Tuning a nanobody against an S1 RNA-binding domain

The target is an S1 RNA-binding domain-containing protein from Tenacibaculum: MTNKRTIANWEKLKLEIQIGDILYGEVFKVEPYGVYVDINKDFYGIVLAPYIGKRNISLDEFPKLGEKLKVMVIHFSEFNGEFTYVSLSMKKDDIH

The starting nanobody, numbered sequentially like the target, is: QVQLVESGGGLVQAGGSLRLSCAASGLDSSIVFVGWFRQAPGKEREFVAAINGGGDTVYADSVKGRFTISRDNSKNTQYLQMNSLKPEDTAVYYCAAIRILPGGYPGAYYYWGQGTQVTVSS

Structure prediction before any mutation:
């Protein structure tokens, strides 16, 4: 299997989707800091906890594993020239 | 290199308060949250609270309304104000910093402090 998570494909992704775009995805991992979302691209997204809905949120308010979400692209996260994840929001004001 | 040092633990009566501090060094923009976990004897380590650089917070259900996490970015220090303490809050409290793994691999790396003991007597 060829690894499609490359810097070249990351730069191509930035041509396919833009900050502000609305996507639909499915939660595949839930953590105290946020939820991981399959956005049907070569790269996954994360809704970090502050972007779930409230600034101050409890764990029981997080989306569940397998839940389908409407999300907005807010950032392409990179560190030291290396990609990490697509940052997403599901806040009411962002996804309307 | 990320280093985390906790302080402020101790013995307190039920209903009392304590304030924990976590002094951090070596944090960078790849750290998405800093926060607290705790571990009671014979139990698994559990999440307590976390905060990001913008001041957004997350709490476990068991501490919501009683604990408040805050951060002083100028000192690279975070605080956990623990009010209305119960014997069930007795644990070693660990400061943590959370880094998302690079290269598209889902997961995170946790940096841990040494822990500080909190004991709540009835």
């Amino acid at each position: 299997m060829t690894n499609k998570r490359t810097i070249a494909n990351w730069e191509k992704l930035k041509l396919e989707i833009q900050i502000g775009d609305i996507l639909y995805g499915e939660v595949f991992k839930v953590e105290p800091y946020g939820v991981y979302v399959d956005i049907n691209k070569d790269f996954y997204g994360i809704v970090l906890a502050p972007y779930i809905g409230k600034r101050n949120i409890s764990l029981d308010e997080f989306p569940k594993l397998g839940e389908k979400l409407k999300v907005m692209v807010i950032h392409f996260s990179e560190f030291n020239g290396e990609f990490t994840y697509v940052s997403l929001s599901m806040k009411k004001d962002d996804i309307h | 290199q990320v280093q985390l040092v906790e302080s402020g633990g101790g013995l307190v009566q039920a209903g009392g308060s304590l304030r924990l501090s976590c002094a951090a060094s070596g944090l960078d923009s790849s750290i998405v949250f800093v926060g607290w976990f705790r571990q009671a004897p014979g139990k698994e380590r559990e999440f307590v609270a976390a905060i990001n650089g913008g001041g957004d917070t997350v709490y476990a259900d068991s501490v919501k309304g009683r604990f408040t996490i805050s951060r002083d970015n100028s000192k690279n220090t975070q605080y956990l104000q623990m009010n209305s303490l119960k014997p069930e809050d007795t644990a070693v409290y660990y400061c943590a910093a959370i880094r998302i793994l690079p290269g598209g691999y889902p997961g995170a790396y946790y940096y841990w402090g040494q822990g500080t003991q909190v004991t709540v007597s009835s």

All structures and binding effects here are model predictions, and experiments might show otherwise.

Round 1 makes F33G and L101S in the starting nanobody, our first template. The binder's F33, in CDR1, rests against target Y33, A49 and P50, while its L101, in CDR3, grazes target Y44 and T84. Does predicted binding improve?

Result: No, it declines. G33 holds no steady contact, S101 stays peripheral, and two binder CDR2 hydrogen bonds to target R55 disappear. Removing the ring is the likelier cause, though neither substitution is tested alone.

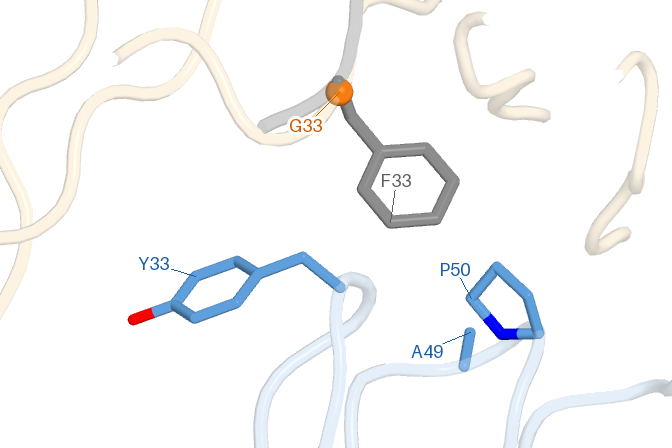
F33G is shown near target Y33, A49 and P50, with the old side chain gray, the new residue orange and target residues blue. Throughout, dashed lines are the polar contacts of just the one model drawn; the text counts only contacts that most of the models share.

Round 2 tries V32I and N52F. The binder's V32 brushes target L48 and Y85, and its N52, in CDR2, only skims target P50. Does the pair reduce predicted affinity?

Result: No, it raises it, and both enter the template. I32 meets target Y33, and F52 covers target Y33, A49 and P50. Burying this largely nonpolar patch probably outweighs the loss of a salt bridge from binder D56 to target R55.

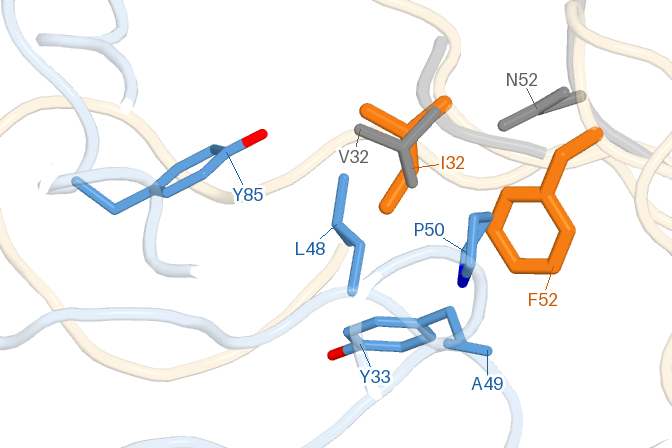
N52F and V32I are shown with target Y33, L48, A49, P50 and Y85.

Round 3 makes D56N in CDR2, where the binder's aspartate now just leans on target P50. Is the target predicted to be held more firmly?

Result: Yes, more firmly, and D56N is kept. The asparagine touches target P50 and R55, and binder G54 and T57 gain backbone hydrogen bonds to target R55 and I57. A neutral amide may be easier to bury here than an unpaired charge.

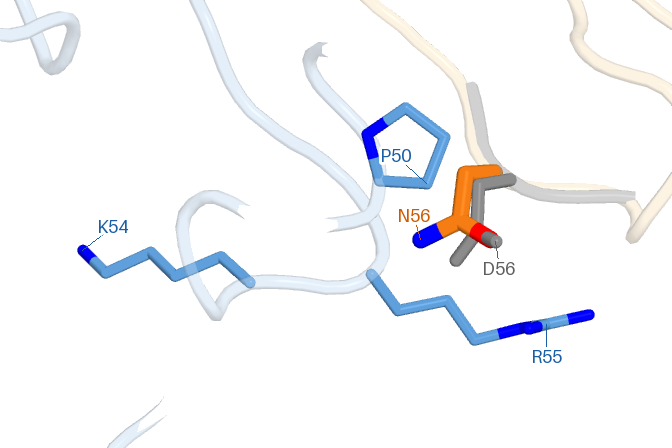
D56N is shown with target P50, K54 and R55.

Round 4 combines F52W and G55T. The binder's F52 covers target Y33, A49 and P50, and its G55 lies at the edge of target R55. Is the modelled binder better, worse or equivalent?

Result: Worse. W52 keeps the same partners and T55 adds little, while binder G54 loses its hydrogen bond to target R55. Threonine may strain a turn that suits glycine, but the two effects cannot be separated.

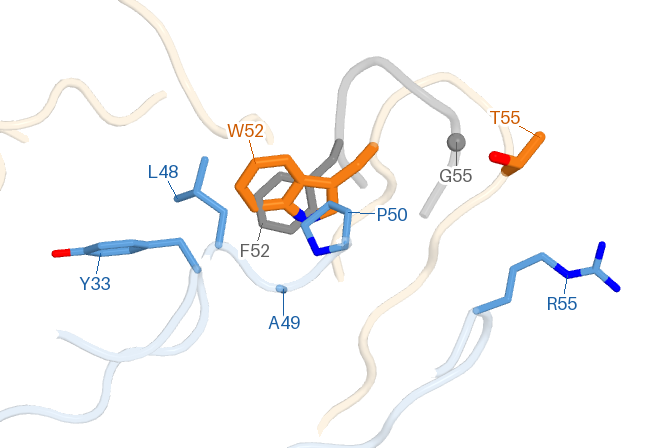
F52W and G55T are shown with target Y33, A49, P50 and R55.

Round 5 brings N56F and G103Q. The binder's N56 touches target P50 and R55, and its G103, in CDR3, bonds backbone to backbone with target F83. Does predicted binding improve on the template?

Result: No, it declines. F56 spreads over target A49, P50, K54, R55 and I57, and Q103 keeps its backbone bond. However, binder G54 and T57 lose their bonds to target R55, so the added bulk may disturb CDR2.

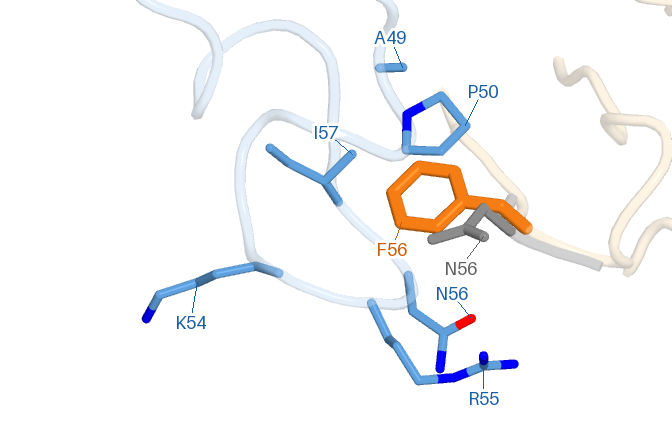
N56F is shown with target A49, P50, K54, R55 and I57.

Round 6 makes F52L alone, replacing the binder ring that lies over target Y33, A49 and P50. Does it lower predicted affinity?

Result: Yes, greatly. Leucine still reaches target A49 and P50, but not Y33. Being hydrophobic seems insufficient here, perhaps because a flat aromatic face fits against proline better than a branched chain does.

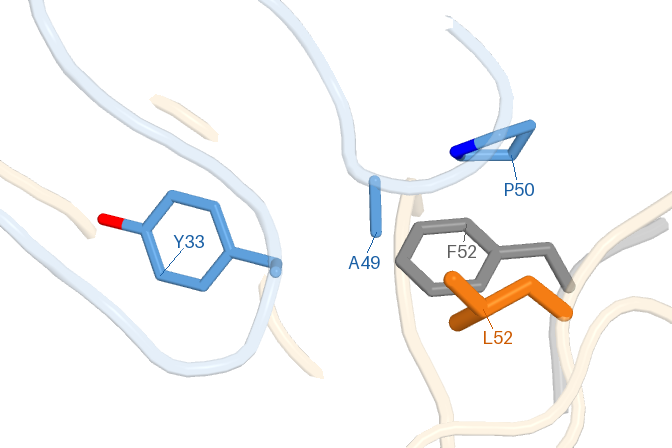
F52L is shown with target Y33, A49 and P50.

Round 7 tries Y110K in CDR3, where the binder's tyrosine brushes target E31, P32 and Y33. Is the predicted grip any firmer?

Result: No, about as firm, so the template stays. Lysine finds no steady partner, despite target E31 nearby. Binder Y105 gains contacts with target N3 and R5 as the loop loses hydrogen bonds to target Y36 and Y44, changes that may cancel.

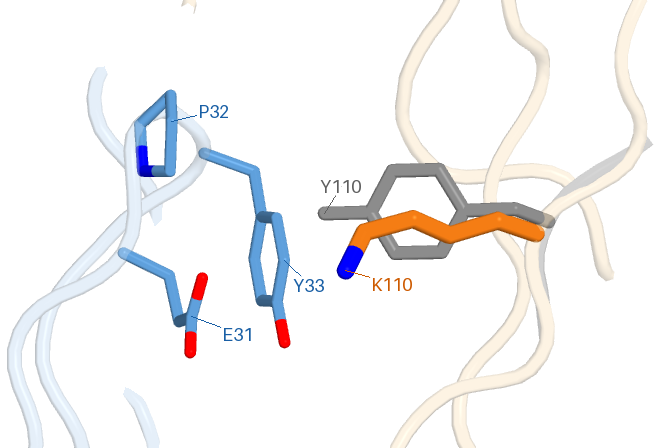
Y110K is shown with target E31, P32 and Y33.

Round 8 makes Y105R. The binder's Y105 hydrogen-bonds to target Y44 through its backbone. Do you expect a better, worse or equivalent binder?

Result: Equivalent in the prediction, and it is not kept. Arginine makes the same bond, which suggests that the side chain matters little.

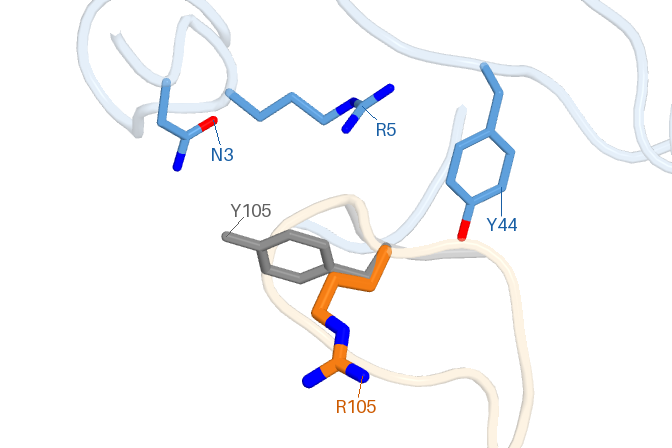
Y105R is shown with target N3, R5 and Y44.

Round 9 tries P102N, at a CDR3 proline that sits against target E82. Does modelled binding improve?

Result: No, it is on a par, and the template stands. Asparagine keeps target E82 and adds T84. The proline's rigidity appears dispensable, and the extra contact brings no evident gain.

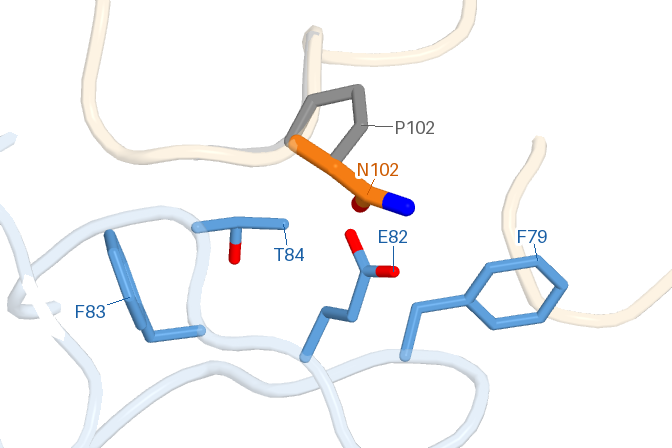
P102N is shown with target E82, F83 and T84.

Round 10 pairs G104V with A108Y in CDR3. The binder's G104 backbone bonds to target R5, and its A108 nestles against target Y33. Does predicted affinity fall?

Result: Yes, it falls. V104 keeps its bond and touches target N3, while Y108 lies against target K29 and E31 instead of Y33. The loop's backbone bonds to target Y36 and Y44 vanish, suggesting that one or both larger residues displace it.

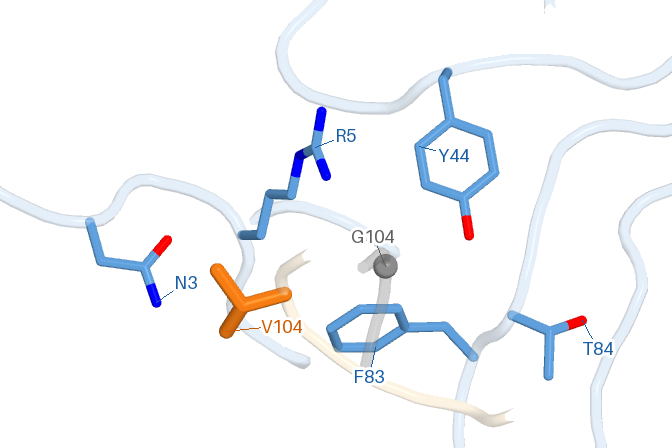
G104V is shown with target N3, R5 and Y44.

Round 11 makes T57K and V58F in CDR2. The binder's T57 pairs its backbone with target R55 and I57 and also bonds to target N56. Its V58 touches target I57, L59 and F62. Is the target predicted to be bound more firmly?

Result: No, less firmly. K57 loses those bonds, F58 shifts toward target A49 and P50, and binder Y59 loses its backbone bonds to target I57 and L59. The pair seems to unzip the strand pairing between the proteins.

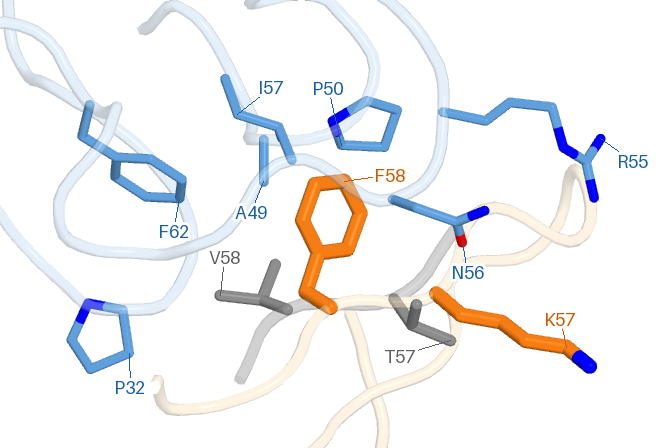
T57K and V58F are shown with target A49, P50, R55, N56, I57 and F62.

Round 12 tries F52D and Y105F. The binder's F52 covers target Y33, A49 and P50, and its Y105 backbone bonds to target Y44. Is the predicted binder better, worse or equivalent?

Result: Worse. F105 preserves the bond, but D52 hardly reaches target P50. Since position 105 has already tolerated arginine, swapping a ring for a charge beside a nonpolar patch is the probable cause.

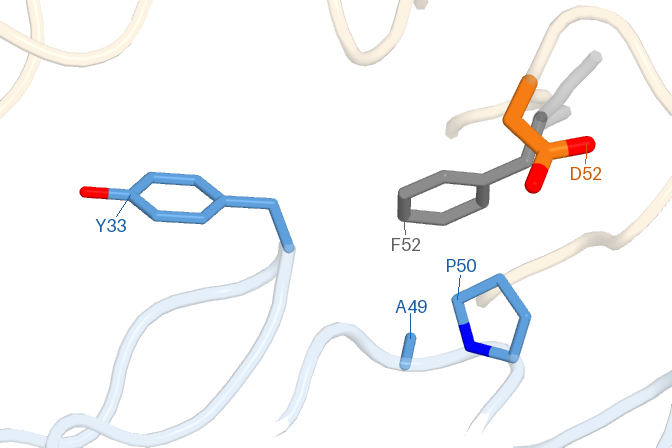
F52D is shown with target Y33, A49 and P50.

Round 13 combines F33M and Y59W. The binder's F33 now touches target P32 and Y33, and its Y59 pairs backbones with target I57 and L59. Does predicted binding improve?

Result: Yes, it improves, and both join the template. M33 and W59 keep the same partners. Binder I32 gains target L48, while F52 slips off target Y33 and V58 off target I57 and L59. These shifts do not clearly explain the gain, and neither substitution can be credited alone.

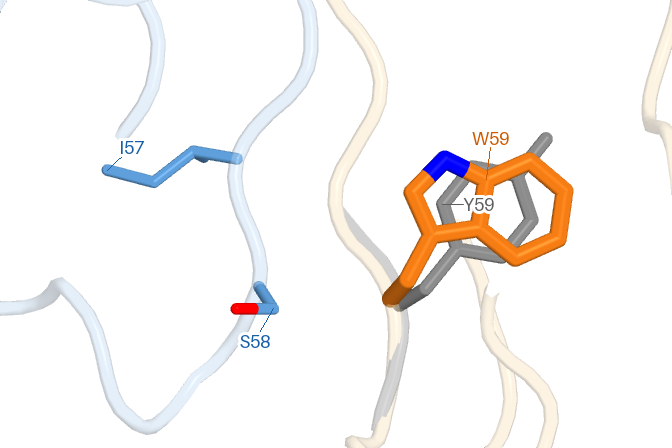
Y59W is shown with target I57 and S58.

Round 14 makes I98F and G104V in CDR3. The binder's I98 rests on target Y33, and its G104 backbone bonds to target R5. Does the pair weaken predicted affinity?

Result: Yes, it weakens it. Both contacts survive, but binder Y105 loses its bond to target Y44, among other shifts. That also happened with G104V in round 10, hinting that the loop needs glycine's flexibility, though valine is never tested alone.

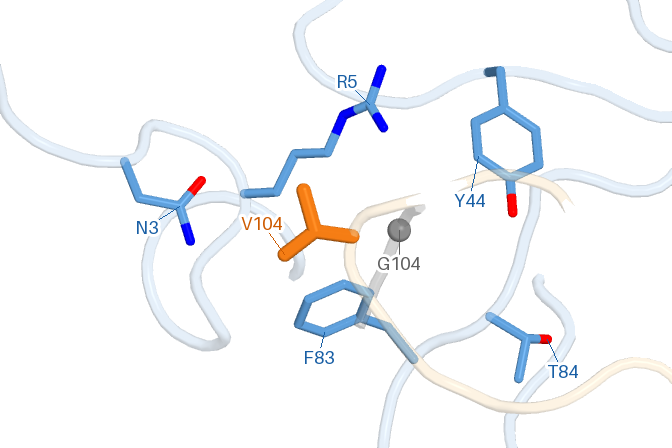
G104V is shown with target N3, R5 and Y44.

Round 15 tries D28Y and G107Q. The binder's D28, in CDR1, touches target F79, and its G107 backbone bonds to target Y36. Is the modelled hold firmer?

Result: No, about the same, and neither is kept. Both contacts fade, while binder P106 gains a backbone bond to target K29 that may compensate.

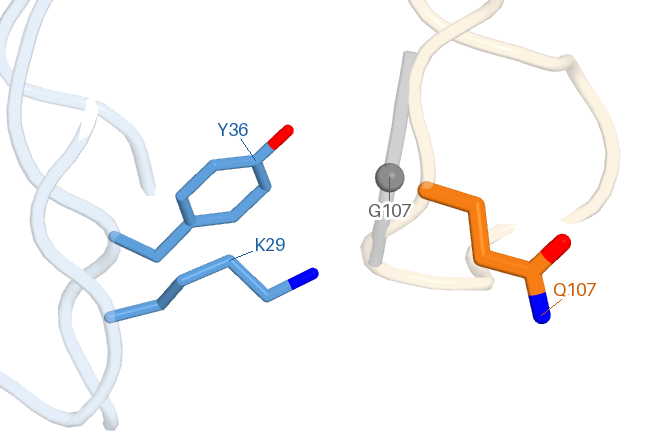
G107Q is shown with target K29 and Y36.

Round 16 pairs F52W with Y105N. The binder's F52 lies on target A49 and P50, and its Y105 backbone bonds to target Y44. Better, worse or equivalent in the prediction?

Result: Equivalent, so the template stays. W52 keeps both partners and adds target Y33, and N105 retains the bond. Tryptophan seems an acceptable ring, which points toward G55T in round 4, although the template has changed since.

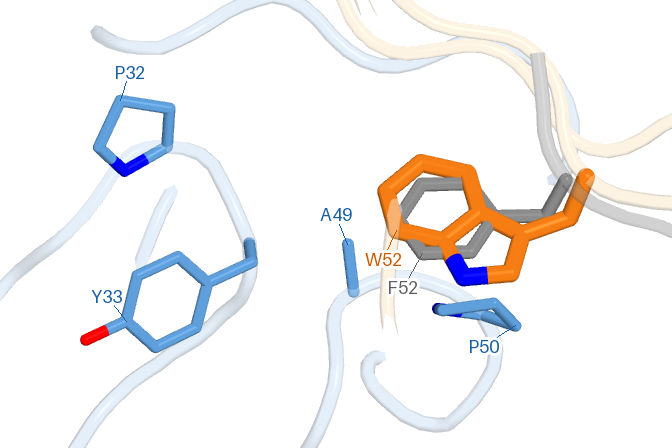
F52W is shown with target P32, Y33, A49 and P50.

Round 17 makes F52T alone, again replacing the binder's ring over target A49 and P50. Does predicted binding improve?

Result: No, it declines. Threonine reaches only target P50, and binder M33 loses target P32. The small side chain probably leaves too much of the patch uncovered.

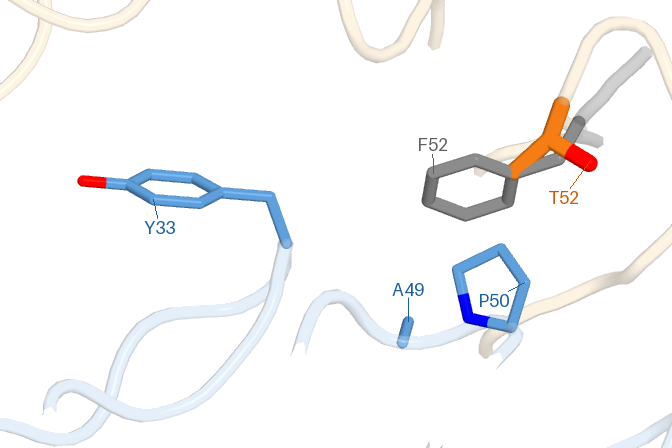
F52T is shown with target Y33, A49 and P50.

Round 18 restores two starting residues with F52N and N56D. The binder's F52 touches target A49 and P50, and its N56 touches target P50. Does this reduce predicted affinity?

Result: Yes, it reduces it. D56 regains its salt bridge to target R55, but N52 only skims target P50, and binder I32 and M33 lose target L48 and P32 respectively. The charge pair apparently cannot replace that nonpolar contact.

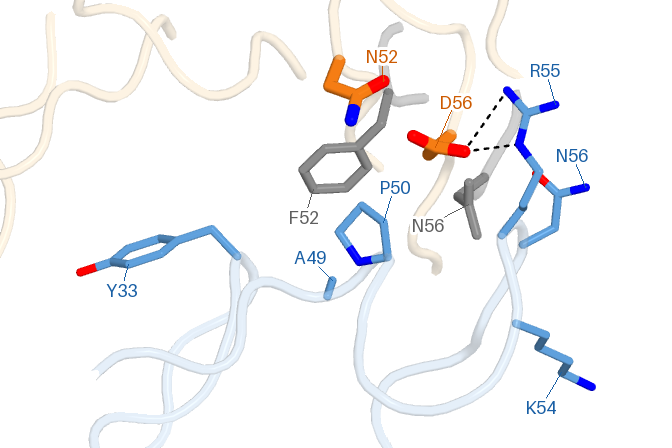
F52N and N56D are shown with target Y33, A49, P50 and R55.

Round 19 tries I32L and M33V in CDR1. The binder's I32 touches target Y33 and L48, and its M33 touches target P32 and Y33. Is the target predicted to be held more firmly?

Result: No, about as firmly, and neither is kept. L32 keeps both partners, while V33 merely grazes target Y33. Binder F52 regains target Y33, perhaps making up the difference.

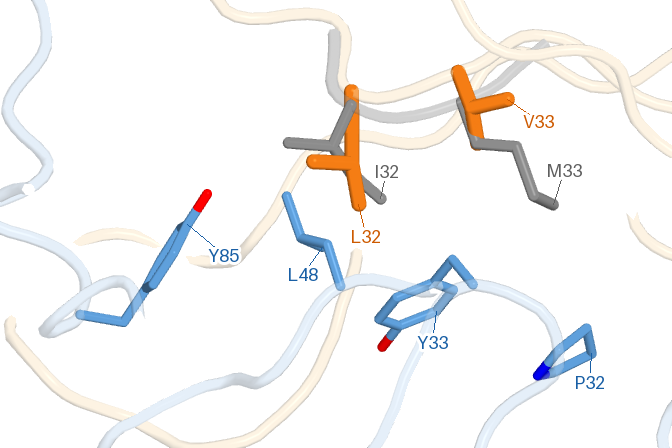
I32L and M33V are shown with target P32, Y33, L48 and Y85.

The best design is the template from round 13, carrying V32I, F33M, N52F, D56N and Y59W. It is predicted to bind far better than the start, with a confidently modelled interface: QVQLVESGGGLVQAGGSLRLSCAASGLDSSIIMVGWFRQAPGKEREFVAAIFGGGNTVWADSVKGRFTISRDNSKNTQYLQMNSLKPEDTAVYYCAAIRILPGGYPGAYYYWGQGTQVTVSS

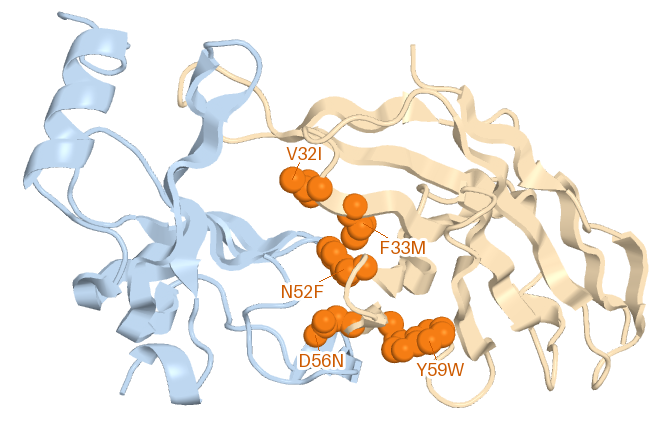
The final complex is shown with the target pale blue, the binder pale orange and the side chains that differ from the start as orange spheres.

For this target, the predictions favor covering the patch around its P32, Y33, L48, A49 and P50. The clearest preference is an aromatic ring at binder position 52, supported by hydrophobic side chains at 32 and 33. Designs with leucine, threonine, asparagine or aspartate at 52, or glycine at 33, fare worse.

They also favor intact backbone pairing between binder positions 57 and 59 and target R55, I57 and L59. Neutral asparagine is preferred over aspartate at binder 56, and either tyrosine or tryptophan works at 59. Bulky replacements at binder 55 to 58, all tested in pairs, accompany lost hydrogen bonds and weaker predicted binding.

In CDR3, the best design sets binder I98, I100 and A108 against target Y33, and P106 against target F28, Y36 and Y44, with backbone bonds to target R5, Y36, Y44 and F83. Binder positions 102, 105 and 110 accept other side chains without gain. The predictions favor keeping glycine at binder 104 and avoiding bulk that adds contacts at the cost of backbone hydrogen bonds.